Minibinder mutations against a Papaver OTU ubiquitin thioesterase

A cysteine, the residue that OTU enzymes use to cleave ubiquitin linkages, is the landmark of this site on the Papaver ubiquitin thioesterase OTU. The target sequence may be only one domain of the protein.

Target: MEGVDGIMVRRSVPSDHSCLFSAIGYVMDHDRNKATELRQVIVQKVASDPTKYTEAFLEVSNEEYCSWIQNSNTWGGAIELSILSEYYQKEIAAYHTDNVRCYVYGEDQKYTEMVLLIYDGRHYDALAISQAYGVSEEFDQTVFPVQEDKSIGRVHELALDLVNEEAR

Starting binder, 67 residues: QLTAKQKLRRAFKEFLRQFGPLFERNGDFDFDLDADDLNDSMSYDELLALFRKYRRALFGPEFFRAQ

A model of the two together, with the target as the first chain:
């Protein structure tokens, strides 16, 4: 039986318009302070591929989008998660508390690792496995192997349990 | 090179490959697409209107943007 020893924990990031990027920085790099860097990753990807990231795709011009996403007050969303999944070569699972659904970015790319976020309709935080309450965040497991059956096993169940508690 | 309609279809197919699973919900959209299901019978204006519909849903408040 594949086992995960520990508890699922929600690791808070600031509600400062950059929470998506802060949460990603934590789960990918153990660094909540990567928002400016990650916004630039988005800009580089979008600017470098104008045949994909057209006005039809973005609803605004490529240049206008790049200017917009660089602003520290601009909220990140699904486009940014999709790009960051490709950048890190990992699936990103967002567990939504309102409907208890998991939305996976990069699923069609057959990546072998996944990171987990929690989303309440307004805010992103990171999810991690910790050995116990009170154990330092430096020992968090934030990256999980994607198995041959495309699942992350018991980790998914632990994440859903946490999401169900938050939804109540 | 590619016509305007062909460019739009290409952009919409790529959008659906990336975000299609996010729209697989009961009754949210009348239209179940993947990248291979778009056809040439749709006009440019029909494609654009449909693409804008999905984009507006994606940029809606609850599932995609956060403070």
């Amino acid at each position: 039986m594949e086992g995960v020893d520990g508890i699922m924990v929600r690791r808070s990031v600031p509600s400062d318009h950059s929470c998506l990027f802060s949460a990603i920085g934590y789960v990918m790099d153990h660094d909540r302070n990567k928002a400016t860097e990650l916004r630039q990753v988005i800009v580089q990807k979008v600017a470098s591929d104008p045949t994909k990231y057209t006005e039809a795709f973005l609803e605004v011009s490529n240049e206008e989008y790049c200017s917009w996403i660089q602003n520290s007050n601009t909220w990140g969303g699904a486009i940014e998660l999709s790009i960051l999944s490709e950048y890190y070569q990992k699936e990103i699972a967002a567990y939504h508390t309102d409907n208890v659904r998991c939305y996976v970015y990069g699923e069609d790319q057959k990546y072998t690792e996944m990171v987990l976020l929690i989303y309440d309709g307004r805010h992103y935080d990171a999810l991690a496995i910790s050995q116990a309450y009170g154990v330092s965040e430096e020992f968090d497991q934030t990256v999980f192997p994607v198995q041959e059956d495309k699942s992350i096993g018991r980790v998914h169940e632990l994440a859903l349990d946490l999401v169900n508690e938050e939804a109540r | 090179q590619l016509t305007a309609k062909q460019k739009l279809r290409r952009a919409f197919k790529e959008f659906l490959r990336q975000f299609g699973p996010l729209f697989e919900r009961n009754g949210d959209f009348d239209f179940d697409l993947d990248a291979d299901d778009l056809n040439d019978s749709m006009s440019y204006d029909e494609l654009l209107a449909l693409f804008r519909k999905y984009r507006r849903a994606l940029f809606g408040p609850e599932f995609f943007r956060a403070q």

All structures were modelled, and each verdict on whether a mutation helped, hurt or left binding unchanged came from computation rather than measurement. Every trial mutated the current lead, initially the starting binder, for which no reliable bound arrangement was found.

Trial 1. Glu14Ala, in the binder's first helix, was predicted to leave binding about unchanged. Neither version settled convincingly on the target, so the loss of the acidic side chain could not be read in terms of contacts. Glu14 stayed.

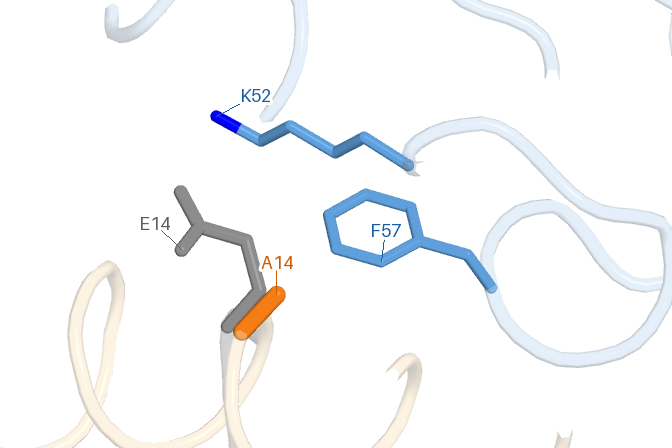
Glu14Ala near target Lys52 and Phe57, with the old side chain gray, the new one orange and target residues blue, as in all close-ups. Dashes in these pictures mark polar contacts in a single prediction; the text counts only contacts that most of the models share.

Trial 2. Asp28Glu, in the loop after the first helix, was predicted to strengthen binding. The binder now had a credible placement, in which Glu28 lay against Arg101 and Tyr103 of a target strand, forming a salt bridge with the arginine and a hydrogen bond with the tyrosine. Since the charge was the same, the extra methylene probably helped by extending the side chain's reach. This variant became the current lead.

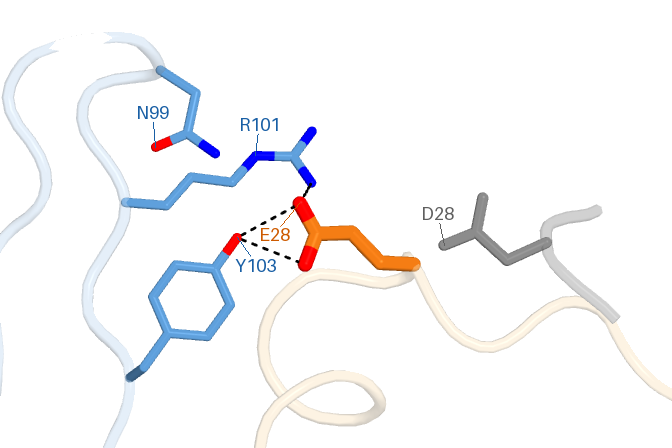
Asp28Glu with target Asn99, Arg101 and Tyr103, the old binder superimposed on the new pose.

Trial 3. Arg55Tyr, in the second helix, gave a much poorer predicted binder. Arg55 had formed a salt bridge with target Glu59 and a hydrogen bond to the backbone of target Phe57. With tyrosine, the model no longer placed the binder reliably. A rigid, neutral ring presumably could not replace a long, positively charged arm beside that acid, and Arg55 was retained.

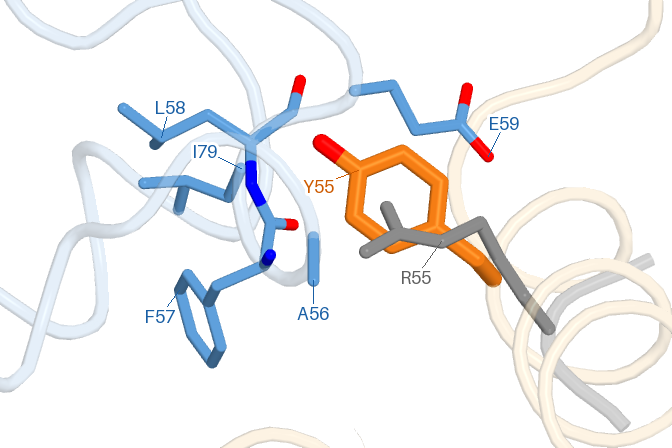
Arg55Tyr with target Ala56, Phe57, Leu58, Glu59 and Ile79, the variant superimposed on the earlier design's pose.

Trial 4. Phe51Leu, also in the second helix, was predicted to weaken binding. The phenylalanine had grazed target Ala56 and Phe57, whereas leucine brushed only Ala56. The larger ring may have been needed to span this hydrophobic patch, even though its contact was light. The mutation was dropped.

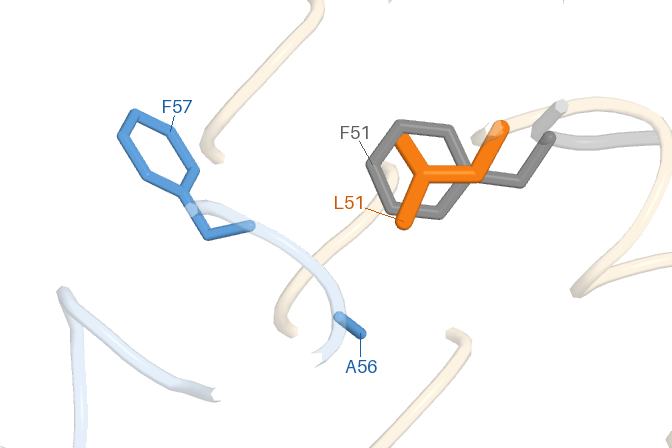
Phe51Leu beside target Ala56 and Phe57.

Trial 5. With Gln18Ile, in the first helix, the design was predicted to bind more tightly. Gln18 had hydrogen-bonded to target Ser82, while isoleucine made only glancing contact with that serine, Lys52 and Phe57. Elsewhere, binder Glu28 gained a hydrogen bond to target Asn99, and binder Ala11 and Glu14 lost packing around target Phe57. The helix may have reseated itself, but these contacts did not clearly explain the gain. Ile18 was carried forward.

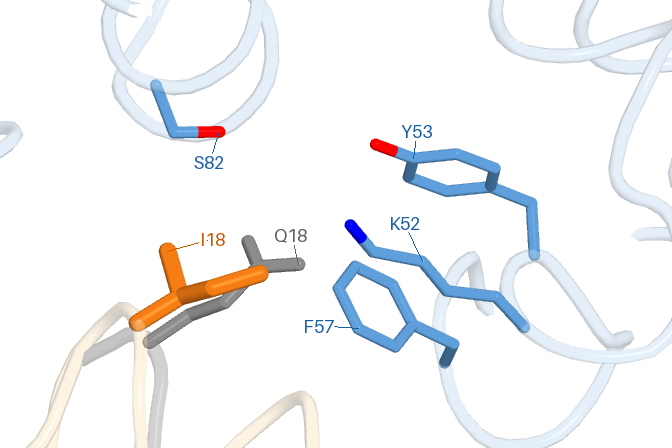
Gln18Ile among target Lys52, Tyr53, Phe57 and Ser82.

Trial 6. Leu22Ile, further along the first helix, was predicted to weaken binding. Both isomers rested on target Tyr103, Val104 and Tyr105. Binder Phe19 gained contact with Tyr105, but Glu28 lost its bond to target Asn99 and Phe64 came away from target Tyr103. Moving the branch closer to the backbone may have disturbed the surrounding fit in this design. Leu22 was kept.

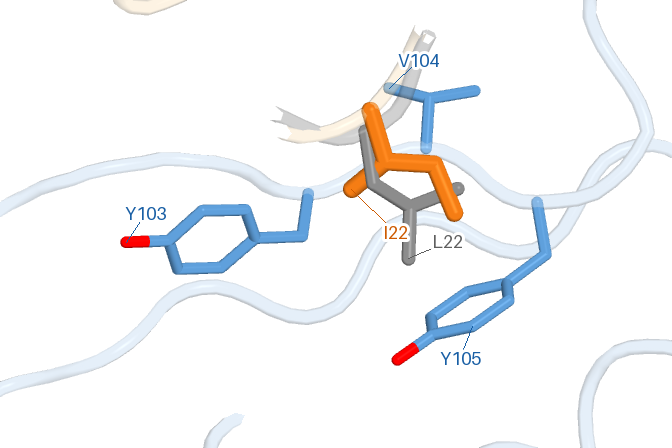
Leu22Ile against target Tyr103, Val104 and Tyr105.

Trial 7. Arg55Lys made the design a poorer predicted binder. Lysine preserved the salt bridge with target Glu59 and added a hydrogen bond to the backbone of target Ala56, while binder Leu22 lost its packing against target Val104. Positive charge alone was evidently insufficient. Taken with the tyrosine result, this suggested that arginine's length and broad guanidinium group also mattered, and the current lead stood.

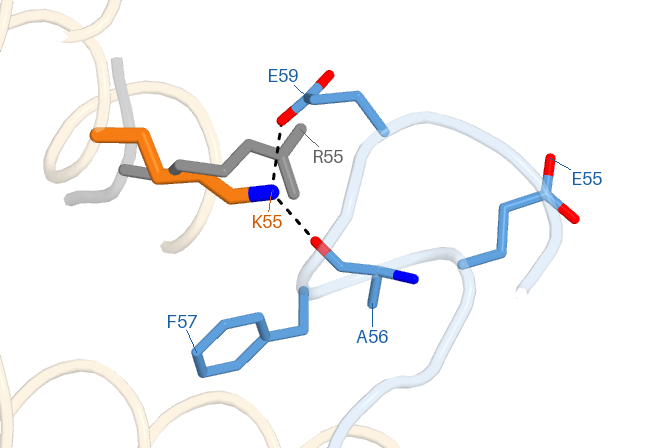
Arg55Lys with target Glu55, Ala56, Phe57 and Glu59.

Trial 8. Ala11Ser, in the first helix, was predicted to strengthen binding. Alanine had only skimmed target Thr51, Lys52, Thr54 and Phe57. Serine nestled against Lys52 and Thr54, hydrogen-bonding to the backbone of the former and also to the latter. A small hydroxyl seemed well matched to this polar loop. Binder Arg10 also gained packing on target Lys52, and binder Gln67 made a main-chain hydrogen bond with target His17. The variant became the current lead.

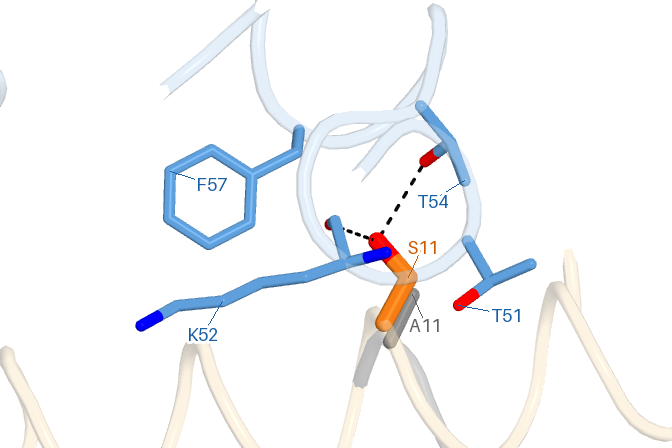
Ala11Ser with target Thr51, Lys52, Thr54 and Phe57.

Trial 9. Phe64Glu, in the binder's C-terminal loop, had little effect on predicted binding. The ring had sat against target Ala78, His96 and Tyr103, with its backbone bonded to target Tyr124; glutamate merely brushed target Tyr119. Binder Phe63 left target Ala78 and Ile79 for His96 and Tyr103, while binder Phe59 took up contact with Ile79. Neighbouring rings thus appeared to compensate, although binder Ala66 also lost contact with target Arg122. The mutation was not adopted.

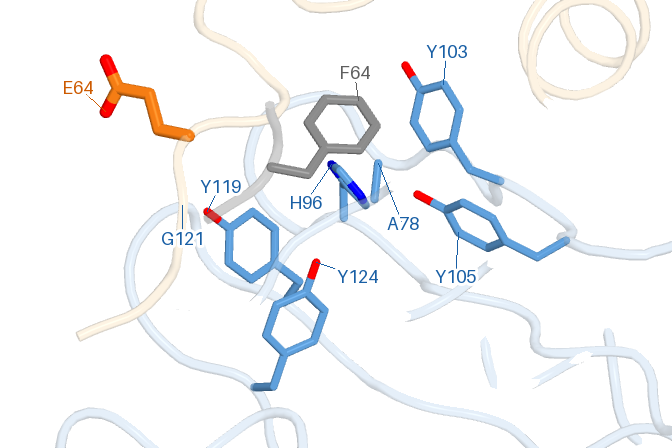
Phe64Glu with target Ala78, His96, Tyr103, Tyr119 and Tyr124 among the residues drawn.

Trial 10. Leu22Ile, now in a design carrying Ser11, was predicted to bind about as well as the current lead. Isoleucine again covered target Tyr103, Val104 and Tyr105, this time without changes elsewhere. Its earlier penalty may therefore have depended on the rest of the design, but it offered no advantage in either setting. Leu22 remained.

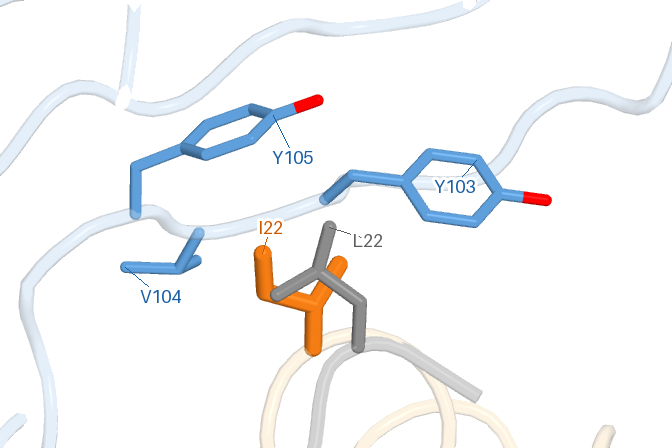
Leu22Ile in the Ser11 design, beside target Tyr103, Val104 and Tyr105.

Trial 11. Leu33Val, in the loop between the helices, left predicted binding essentially as it was. Neither side chain made lasting contact with the target, which probably explained why shortening it mattered so little. The current lead was unchanged.

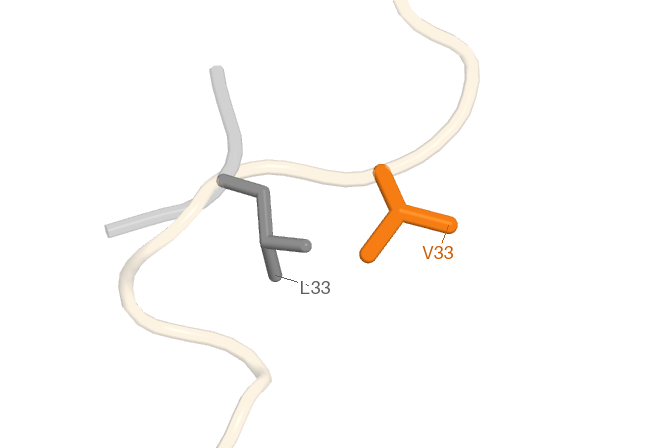
Leu33Val, with the old binder superimposed on the new pose and no target residue near enough to draw.

Trial 12. Ser11Thr was predicted to weaken binding sharply. Threonine kept the hydrogen bond to target Thr54 but lost the one to the Lys52 backbone, and leaned on target Phe57, as did binder Ile18. Binder Lys7 came off target Thr51, and binder Arg10 lost both its salt bridge with target Asp49 and its packing on Lys52. The added methyl probably pushed this end of the helix away from the target loop. Ser11 was retained.

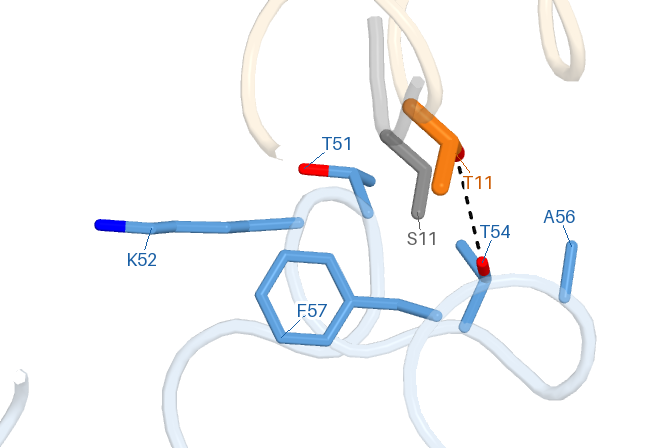
Ser11Thr with target Thr51, Lys52, Thr54, Ala56 and Phe57.

Trial 13. Glu14Met, Arg17Met and Asn26Gln, made together in the first helix, gave a poorer predicted binder. Met14 still touched target Lys52 but could not form glutamate's salt bridge. Met17 removed an unfavourable positive charge near that lysine, along with a salt bridge to target Asp108. Gln26 kept contact with target Arg101 and added hydrogen bonds involving Arg101 and Cys102. Binder Arg25 gained packing on target Glu107, while Arg10 lost it on target Lys52. The lost charge pairs may have outweighed the gains, but no single mutation could be blamed. None was kept.

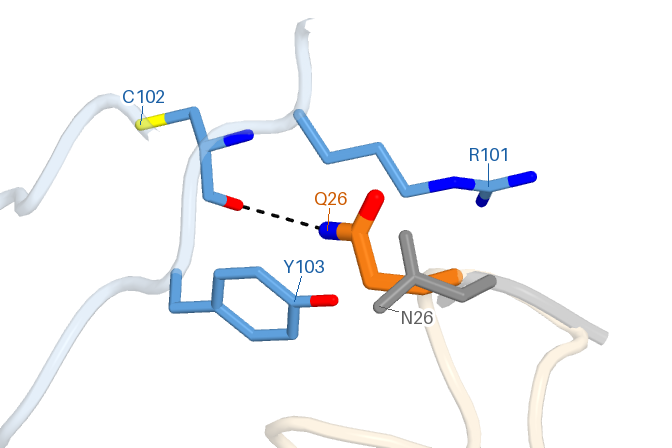
Asn26Gln with target Arg101, Cys102 and Tyr103.

Trial 14. Glu28Met was roughly neutral for predicted binding. The salt bridge with target Arg101 disappeared, but methionine and binder Asn26 both settled against target Tyr103. Farther away, binder Phe64 and Arg65 lost packing on target Ala78 and Gly77, respectively. Together with the earlier aspartate comparison, this suggested that length counted for more than charge here. Glu28 stayed.

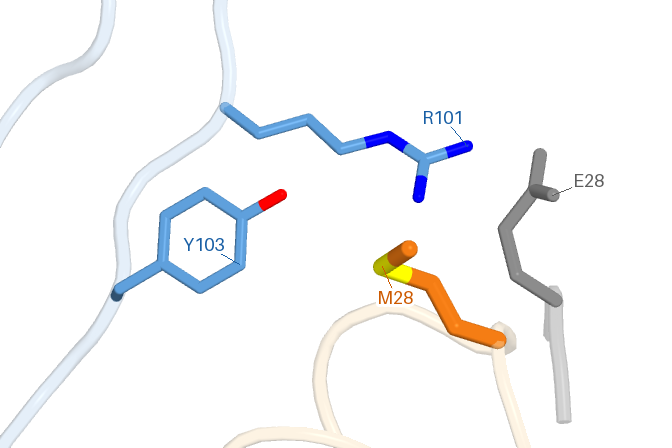
Glu28Met beside target Arg101 and Tyr103.

Trial 15. With Ser11Asp, Ile18Gln and Leu22Ile combined, the design was predicted to bind far more weakly. No dependable complex emerged, leaving nothing to compare with Ser11's hydrogen bonds, Ile18's light contacts or Leu22's packing on the target strand. A carboxylate could have fitted poorly where serine bonded to the target backbone, but the set also undid the favourable change at position 18, so the cause was not isolated. All were discarded.

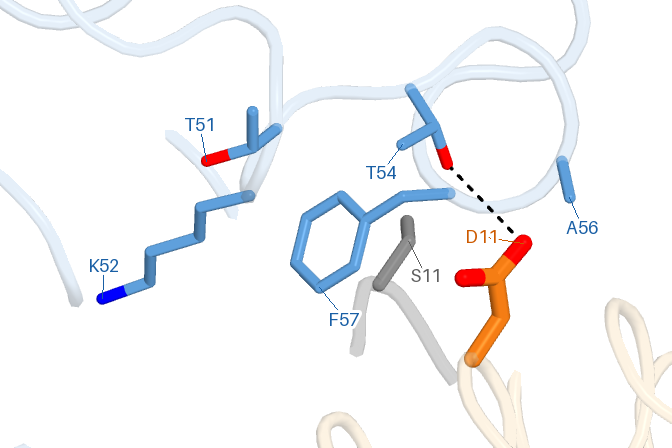
Ser11Asp with target Thr51, Lys52, Thr54, Ala56 and Phe57.

Trial 16. Ala4Glu, Lys7Ile and Ala66Gly together were predicted to strengthen binding. In the first helix, position 4 had no persistent target contact in either form, and Ile7 rested on target Thr51 as lysine had. In the C-terminal loop, Gly66 kept the main-chain hydrogen bond with target Gly76 but gave up alanine's packing on target Tyr119, Arg122, His123 and Tyr124. Binder Gln67 lost its bond to target His17 and moved against Arg122, while binder Arg65 lost contact with target Gly77. These changes offered no clear explanation, and the credit belonged to the set, which was carried forward.

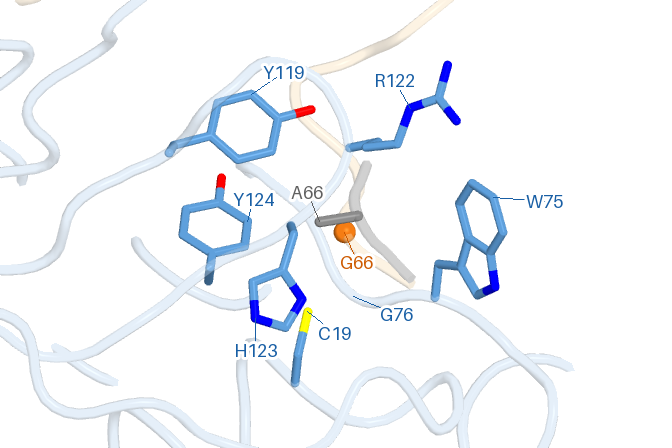
Ala66Gly with target Cys19, Trp75, Gly76, Tyr119, Arg122, His123 and Tyr124.

That variant was the best design overall. It carried Ala4Glu, Lys7Ile, Ala11Ser, Gln18Ile, Asp28Glu and Ala66Gly, had a confidently modelled interface, and was a far better predicted binder than the start.

Final binder: QLTEKQILRRSFKEFLRIFGPLFERNGEFDFDLDADDLNDSMSYDELLALFRKYRRALFGPEFFRGQ

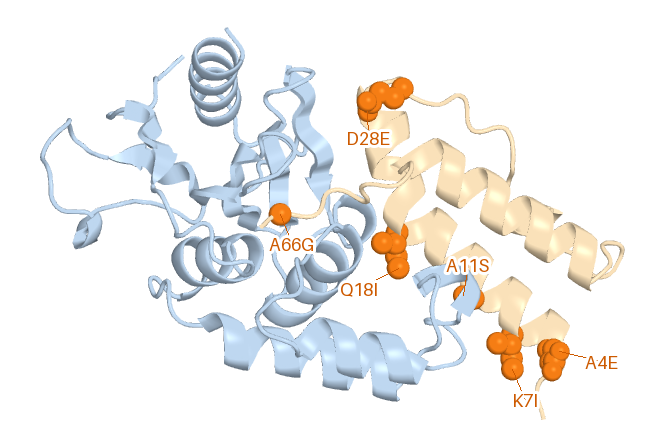
The final complex, with the target pale blue, the binder pale orange and side chains that differ from the start as orange spheres.

At the target's loop from Asp49 to Thr54, the predictions favored a small hydroxyl side chain at binder position 11, flanked by Arg10 pairing with target Asp49 and Glu14 with target Lys52. Around target Phe57 they favored aromatic packing, supplied by binder Phe15, Phe19 and Phe51, with isoleucine preferred to glutamine at position 18 and arginine at 55 facing target Glu59.

Along the target strand from Arg101 to Tyr105, the models favored leucine at binder position 22 and a long side chain, glutamate or methionine, at 28. Binder Arg17 and Arg25 paired with target Asp108 and Glu107. The binder's C-terminal loop contributed rings near target Ala78, main-chain hydrogen bonds, and a salt bridge from Arg65 to target Glu80, though it tolerated losing Phe64. Several of these contacts were never tested individually.

The predictions argued against threonine at position 11, tyrosine or lysine at 55, leucine at 51, aspartate at 28, and the combined change that removed the charges at 14 and 17. Above all, they favored serine at 11 and arginine at 55, where even close chemical relatives were expected to bind more weakly.